Interviewer: A loop phenylalanine is the only aromatic residue at this site on 7,8-dihydroneopterin aldolase, an enzyme of folate biosynthesis.

The target sequence is: MDRITLTGVTAVGHHGVFDFERREGQPFVVDAVLYLDFAKAAESDDVRDTAHYGEVAQRITEWISGEPLNLIEALAVRIADSLLSEFRLEAVDVTVHKPQAPIEVPFGDVAVSVHRTRSDRRRDNADRDSSDRDNGERPAQGEAA

The starting minibinder is: SRELRDAIRILKGLLRKMQSLARMIEANIRRLENSGNDSDRTRGFIANLKGALRLTKRQIERLKEEIRGLERRLRAQ

A model of the two together, with the target as the first chain:
Amino acid sequence: MDRITLTGVTAVGHHGVFDFERREGQPFVVDAVLYLDFAKAAESDDVRDTAHYGEVAQRITEWISGEPLNLIEALAVRIADSLLSEFRLEAVDVTVHKPQAPIEVPFGDVAVSVHRTRSDRRRDNADRDSSDRDNGERPAQGEAA
Amino acid sequence: SRELRDAIRILKGLLRKMQSLARMIEANIRRLENSGNDSDRTRGFIANLKGALRLTKRQIERLKEEIRGLERRLRAQ
Repeated sequence: MDRITLTGVTAVGHHGVFDFERREGQPFVVDAVLYLDFAKAAESDDVRDTAHYGEVAQRITEWISGEPLNLIEALAVRIADSLLSEFRLEAVDVTVHKPQAPIEVPFGDVAVSVHRTRSDRRRDNADRDSSDRDNGERPAQGEAA
Repeated sequence: SRELRDAIRILKGLLRKMQSLARMIEANIRRLENSGNDSDRTRGFIANLKGALRLTKRQIERLKEEIRGLERRLRAQ
């Protein structure tokens, strides 16, 4: 399937469980792979027929710099689901890097990766509706786009 | 000792990654500043990137100091 790759979207975020992370922040780096069929866009030469990667990057930045979360796993899933709902994508890969994570041993990097599909979102919505689960996520409701 | 050498090796790897991140952030700031776009949104992105650059440069300096300290300890043995 055709894909668009965004690499190295960087912003200050305050995600983490420690007080200094919440107060001071740190750089987060996000990579995204957007899966869509862009054959129509290739013919029309019209940005409205594809996912506008500039707008995608801006939305990712808003999630990074938005309301703090405890886990980068949660951030990665929130970014992925946001991109799937706001852009016409079949699937998305999101990797969140936290290169300055406060780990007491020397390390190279820590990152989490998620793969989310349109089908995954439909199953999650169906489970929520049928089970009436109180499994709320905290959305970062940015107005950027 | 081997423990000191290993720690130095790991920290030098992290230093290189932070230096690369700093260069990427600098390039992105320059790209946005040269874009001619002076919107509030673009100014916000630039300000956030400058914050990320500052924090990354601070980490680079801390890593350099830590590595120098370990290297001194290794030489003293």

What kind of evidence do we have?

Designer: Every structure and outcome here comes from computation, and none from measurement. Each variant is compared with the baseline, the best design up to that point.

Interviewer: Take Q59 on the binder's second helix. Should I expect Q59Y to leave binding intact, or change it?

Designer: The starting design has no reliable placement on the target, so Q59 has no contacts to describe. Expect a large change for the better. The tyrosine lies against target Q100, and its broad ring probably gives that loop a surface to settle on. This becomes the baseline.

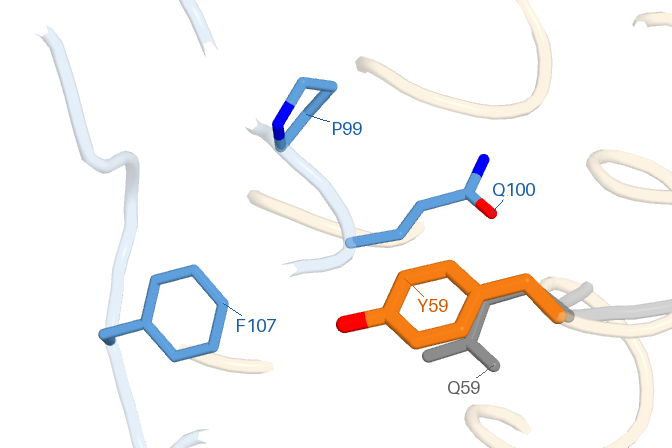
Q59Y beside target P99, Q100 and F107, with the old side chain gray, the new one orange and target residues blue. Only one of the repeated predictions is pictured each time, with dashes for its possible hydrogen bonds; the text counts only contacts that most of the models share.

Interviewer: Binder L55, a turn earlier, rests on target V12 and P27. Verdict on L55Y?

Designer: Strongly detrimental, by prediction. The binder no longer has a dependable docked position. A tyrosine may be too bulky for this spot on the target's strands. L55 stays.

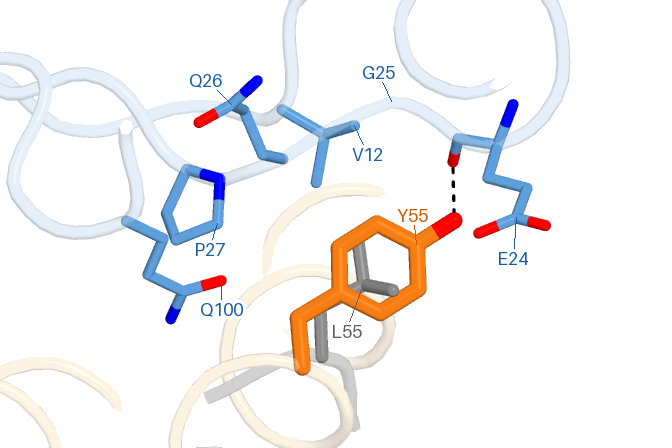
L55Y with target V12, E24, G25, Q26, P27 and Q100.

Interviewer: G51, also on the binder's second helix, only grazes target V12. Characterise the outcome of G51E.

Designer: Improved predicted binding. The glutamate packs against V12, presumably using the methylene groups that glycine lacks, and it may steady the helix too. G51E is carried forward.

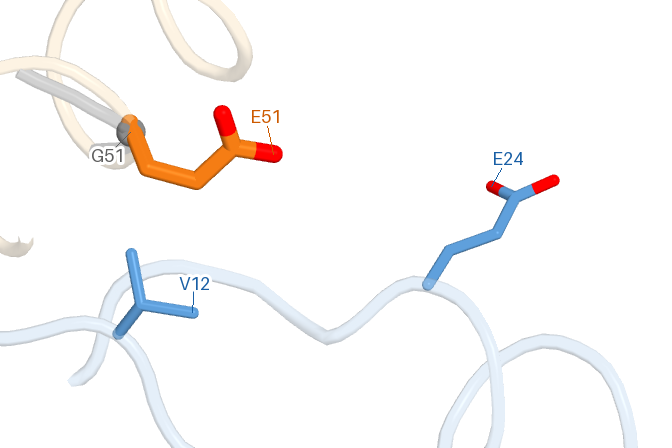
G51E with target V12 and E24.

Interviewer: Binder F45, on the same helix, leans on Q58 and T61 of a target helix. Is binding diminished in the F45I variant?

Designer: No, it is predicted to be about the same. Isoleucine makes no lasting target contact, while binder N48 gains a hydrogen bond to target S65. Either that compensates or the ring contributes little. The baseline keeps F45.

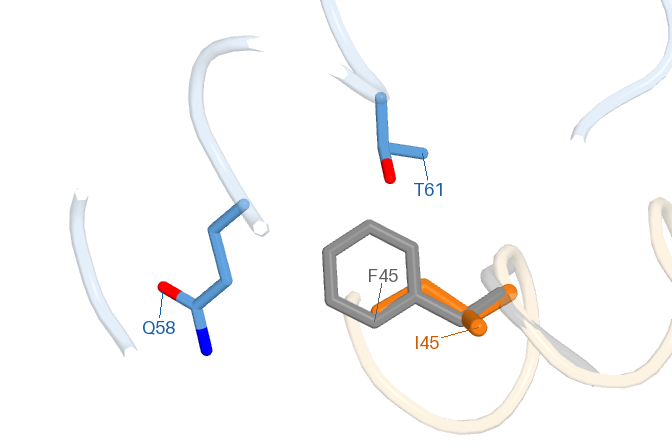
F45I with target Q58 and T61.

Interviewer: E66, late in the binder's second helix, has no consistent contact with the target. Should I expect E66M to alter binding?

Designer: Expect it to stay intact. Methionine finds no steady partner either, so the position seems to lie outside the interface. The change is not kept.

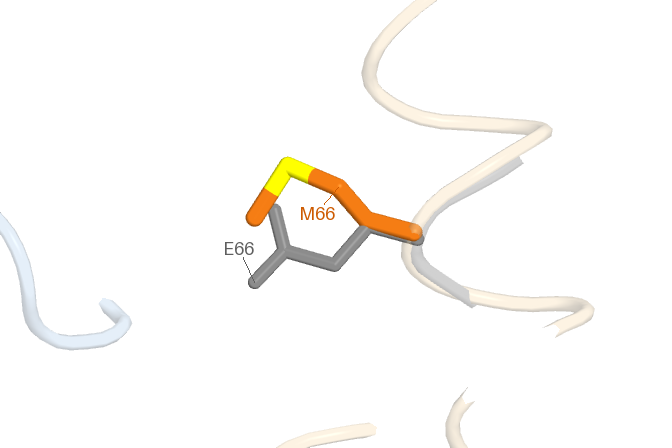
E66M, with no target residue near enough to be drawn.

Interviewer: Back to binder Y59, which lies against target Q100. Verdict on Y59S?

Designer: Detrimental in the prediction, by a wide margin. Serine hardly reaches Q100, which suggests that a hydroxyl is no substitute for the ring that carries it. Y59 stays.

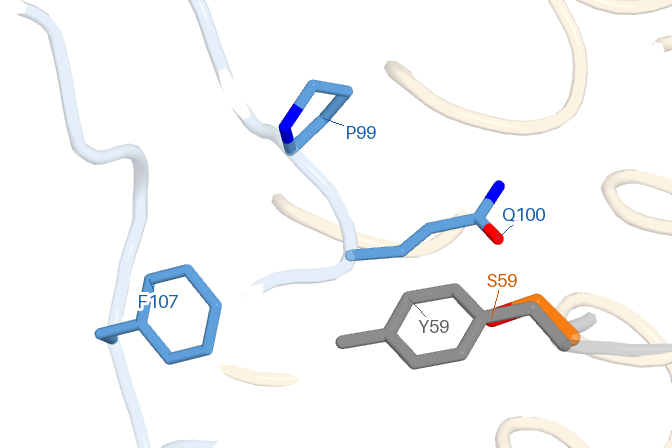
Y59S with target P99, Q100 and F107.

Interviewer: On the binder's first helix, L14 touches that loop phenylalanine, target F107. How would you characterise L14K?

Designer: Binding is predicted to improve. Lysine still packs on F107, adds target G108, and hydrogen-bonds to the backbone of target P99. Binder A52 loses its contact with target P27, and binder T56 its hydrogen bond to target Q100. The trade probably pays because lysine has both a hydrocarbon stem for the ring and an amine for the backbone. L14K joins Q59Y and G51E in the baseline.

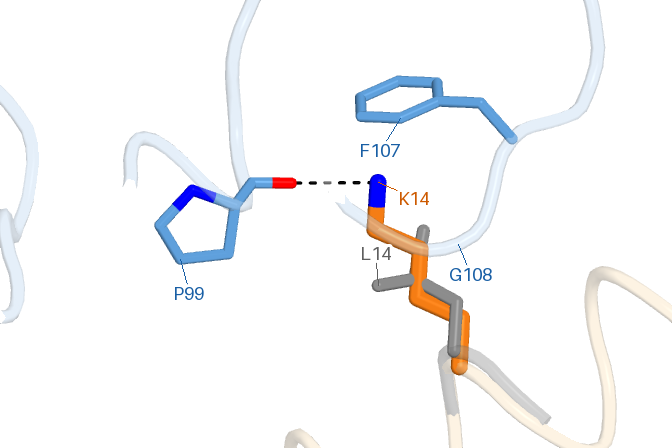
L14K with target P99, F107 and G108.

Interviewer: Farther along that helix, binder I25 sits on T10 in a target strand. Is binding diminished with I25H?

Designer: Yes, predicted binding falls sharply. Histidine still touches T10, and binder A52 regains target P27, but binder L21 comes away from target V29. A flat, polar ring may fit poorly where a branched hydrocarbon sits, unsettling its neighbour. I25 is retained.

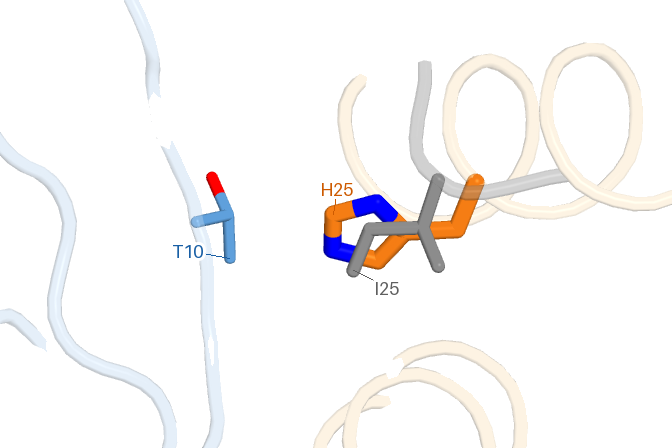
I25H with target T10.

Interviewer: Binder L11, on the first helix, meets target P106 in a loop. Should I expect L11Y to leave binding intact, or change it?

Designer: Leave it intact, according to the prediction. Tyrosine meets P106 as well, so either side chain seems able to cover the proline. The baseline keeps L11.

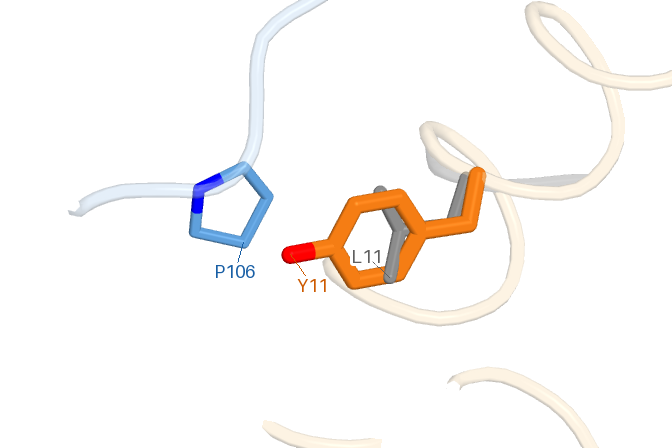
L11Y with target P106.

Interviewer: Binder L55 again, spanning target V12 and P27. Verdict on L55V?

Designer: Heavily detrimental, as modelled. Valine keeps P27 but loses V12. Binder L21 also leaves target V29, and the salt bridge from binder R58 to target E24 breaks, although binder T56 recovers its hydrogen bond to target Q100. Valine is probably too short to bridge the strands, so leucine stays.

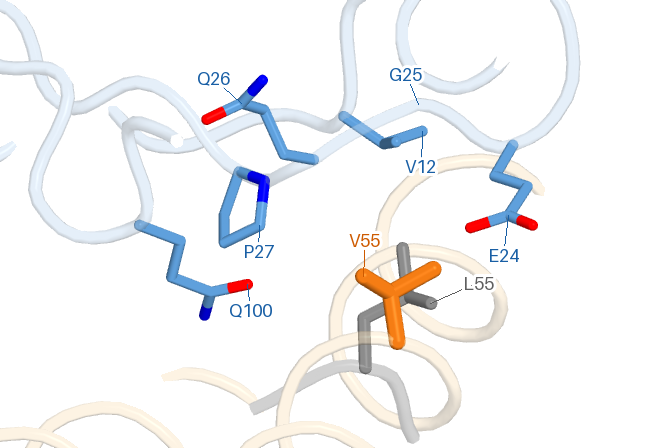
L55V with target V12, E24, G25, Q26, P27 and Q100.

Interviewer: Y59G removes the binder side chain that rests on target Q100. Characterise the outcome.

Designer: Impaired predicted binding. Glycine only brushes Q100. Binder M18 shifts from target P99 to Q100, binder L55 gains a backbone hydrogen bond with that glutamine, and binder M24 reaches target G8. These adjustments apparently fall short of replacing the ring, and the baseline stands.

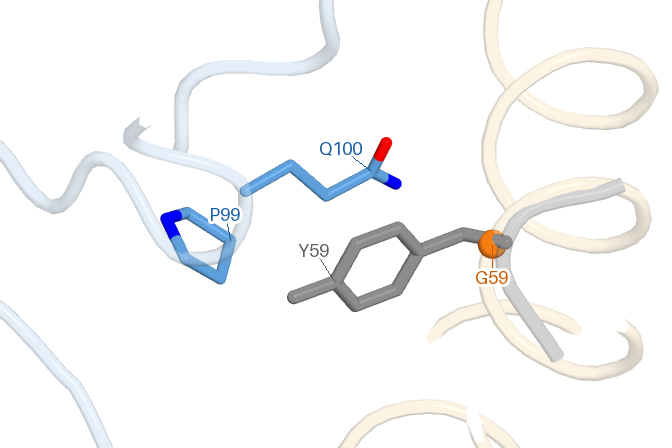
Y59G with target P99 and Q100.

Interviewer: Binder K14 hydrogen-bonds to the target backbone at P99 and lies along F107 and G108. Is binding diminished in the K14F variant?

Designer: Yes, greatly, in the prediction. Phenylalanine touches the same residues but cannot make the hydrogen bond. Binder A7 loses target P106, while binder A52 and T56 regain their contacts with target P27 and Q100. Since leucine also trails lysine, this loop likely favors a donor over more hydrophobic surface. K14 stays.

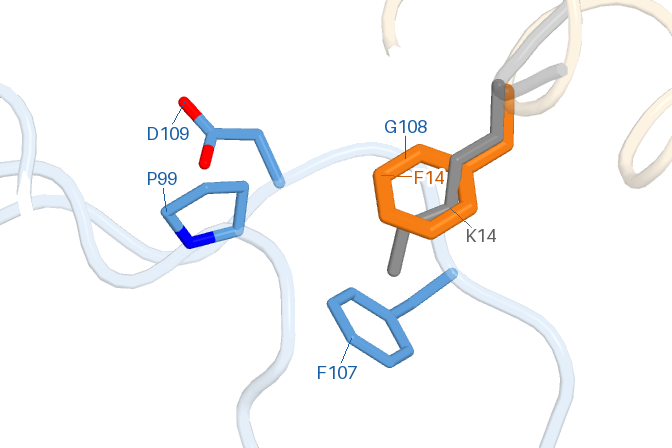
K14F with target P99, F107, G108 and D109.

Interviewer: Should I expect L55F, replacing the binder leucine over target V12 and P27, to leave binding intact or change it?

Designer: Expect a change for the worse. The ring keeps those contacts and spreads onto target G25 and Q26, and binder M24 picks up target G8. However, binder R58 loses its salt bridge to target E24. As with tyrosine, I suspect excess bulk: touching more of the target need not mean fitting it better. L55 remains.

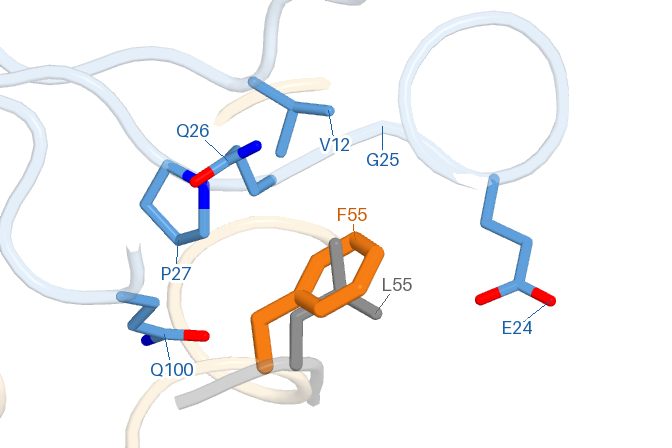
L55F with target V12, E24, G25, Q26, P27 and Q100.

Interviewer: Y59I swaps the binder's ring on target Q100 for a branched hydrocarbon. Verdict?

Designer: Predicted to be detrimental. Isoleucine touches target P27 and Q100, and binder M24 and L55 gain target G8 and Q26 respectively, but binder K14 slips off target F107. Hydrophobicity alone seems insufficient without tyrosine's reach and flat face. The change is dropped.

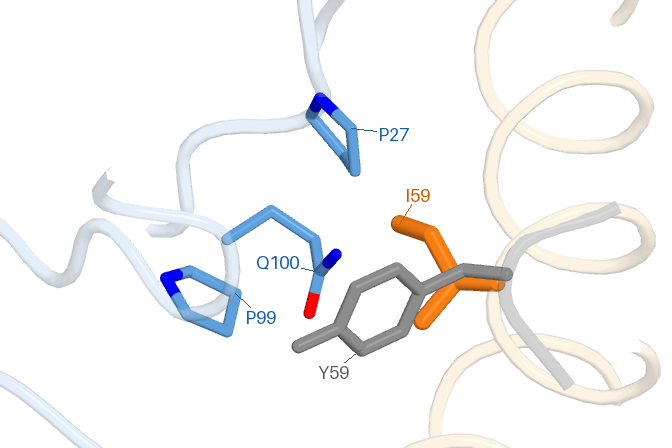
Y59I with target P27, P99 and Q100.

Interviewer: Return to binder F45, against target Q58 and T61. Characterise F45L.

Designer: Essentially unchanged binding, as computed. Leucine just skims T61, and binder R41 loses its hydrogen bond to target Q58 and its salt bridge to target E62. Together with F45I, this suggests that contacts with that target helix carry little weight. F45 stays.

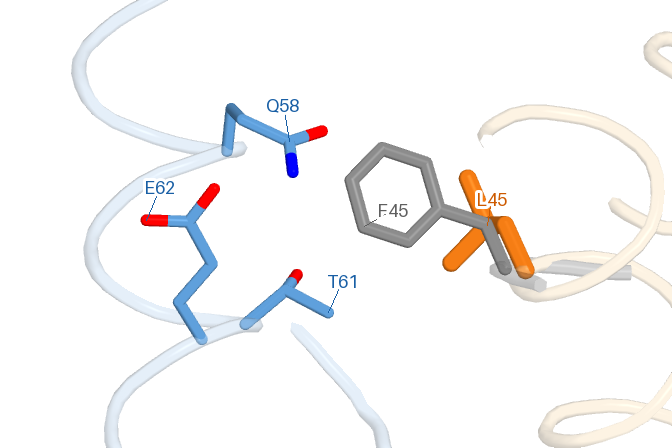
F45L with target Q58, T61 and E62.

Interviewer: Binder A7, early in the first helix, touches target P106. Is binding diminished with A7S?

Designer: No, it is predicted to hold. Serine keeps the P106 contact, probably because it is nearly as small as alanine. With no clear gain, A7 remains.

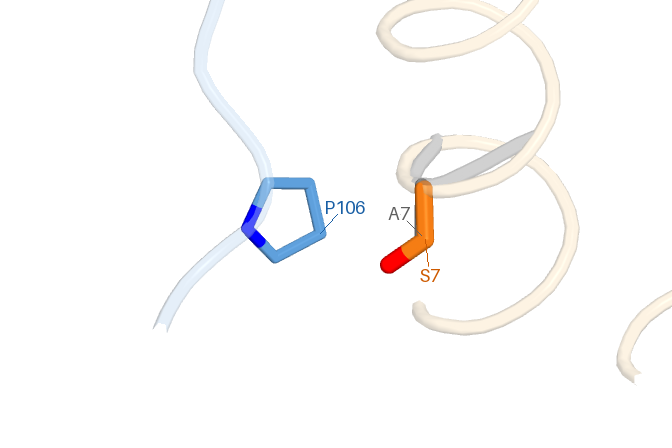
A7S with target P106.

Interviewer: Binder E51 rests on target V12. Should I expect E51Q to change binding?

Designer: Expect it to remain intact. Glutamine rests on V12 too, which suggests that the advantage over glycine comes from having a side chain there and does not need the charge. The baseline keeps E51.

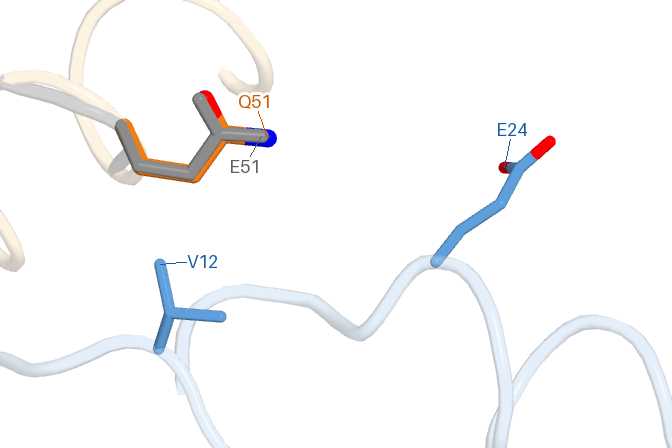
E51Q with target V12 and E24.

Interviewer: And the verdict on Y59V, which puts valine where the binder's tyrosine meets target Q100?

Designer: Strongly detrimental, by prediction. Valine still contacts Q100, while binder K14 loses target G108. A short side chain again seems a poor stand-in for the ring, though the contacts do not explain why valine costs more than glycine. Y59 stays.

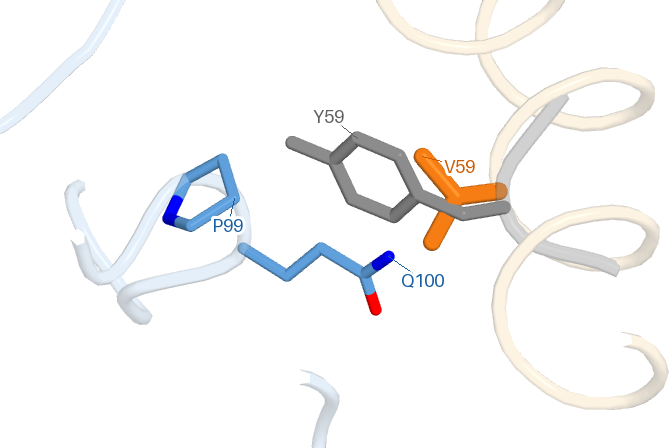
Y59V with target P99 and Q100.

Interviewer: Which design ranks highest overall?

Designer: The one carrying L14K/G51E/Q59Y. Its predicted binding is far better than that of the start, and its interface is modelled with confidence.

Its sequence is: SRELRDAIRILKGKLRKMQSLARMIEANIRRLENSGNDSDRTRGFIANLKEALRLTKRYIERLKEEIRGLERRLRAQ

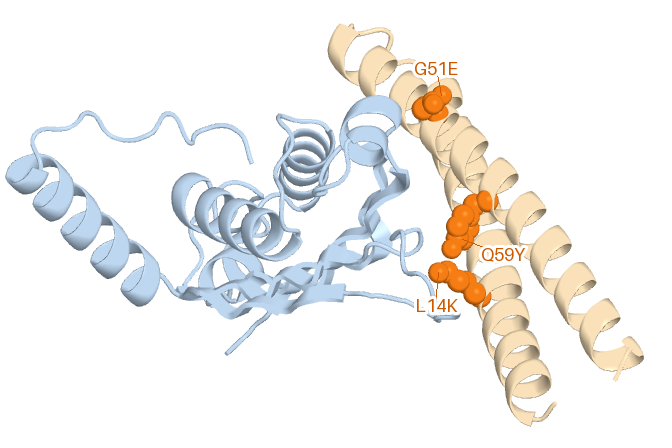
The whole final complex, with the target pale blue, the binder pale orange and the side chains of L14K/G51E/Q59Y as orange spheres.

Interviewer: So what does this target want from a binder?

Designer: The predictions favor a close fit to its loops and strands. At the loops, that means tyrosine at binder position 59 against target Q100, and lysine at binder position 14, packing on target F107 and G108 while donating a hydrogen bond to the P99 backbone. On the strands, they favor binder L55 across target V12 and P27, binder I25 on target T10, and glutamate or glutamine at binder position 51 against target V12. Binder positions 7, 11, 45 and 66 tolerate the changes tried, without benefit.

In the binder, the predictions argue against small or beta-branched residues at 59, aromatic rings or the shorter valine at 55, glycine at 51, histidine at 25, and a purely hydrophobic side chain at 14.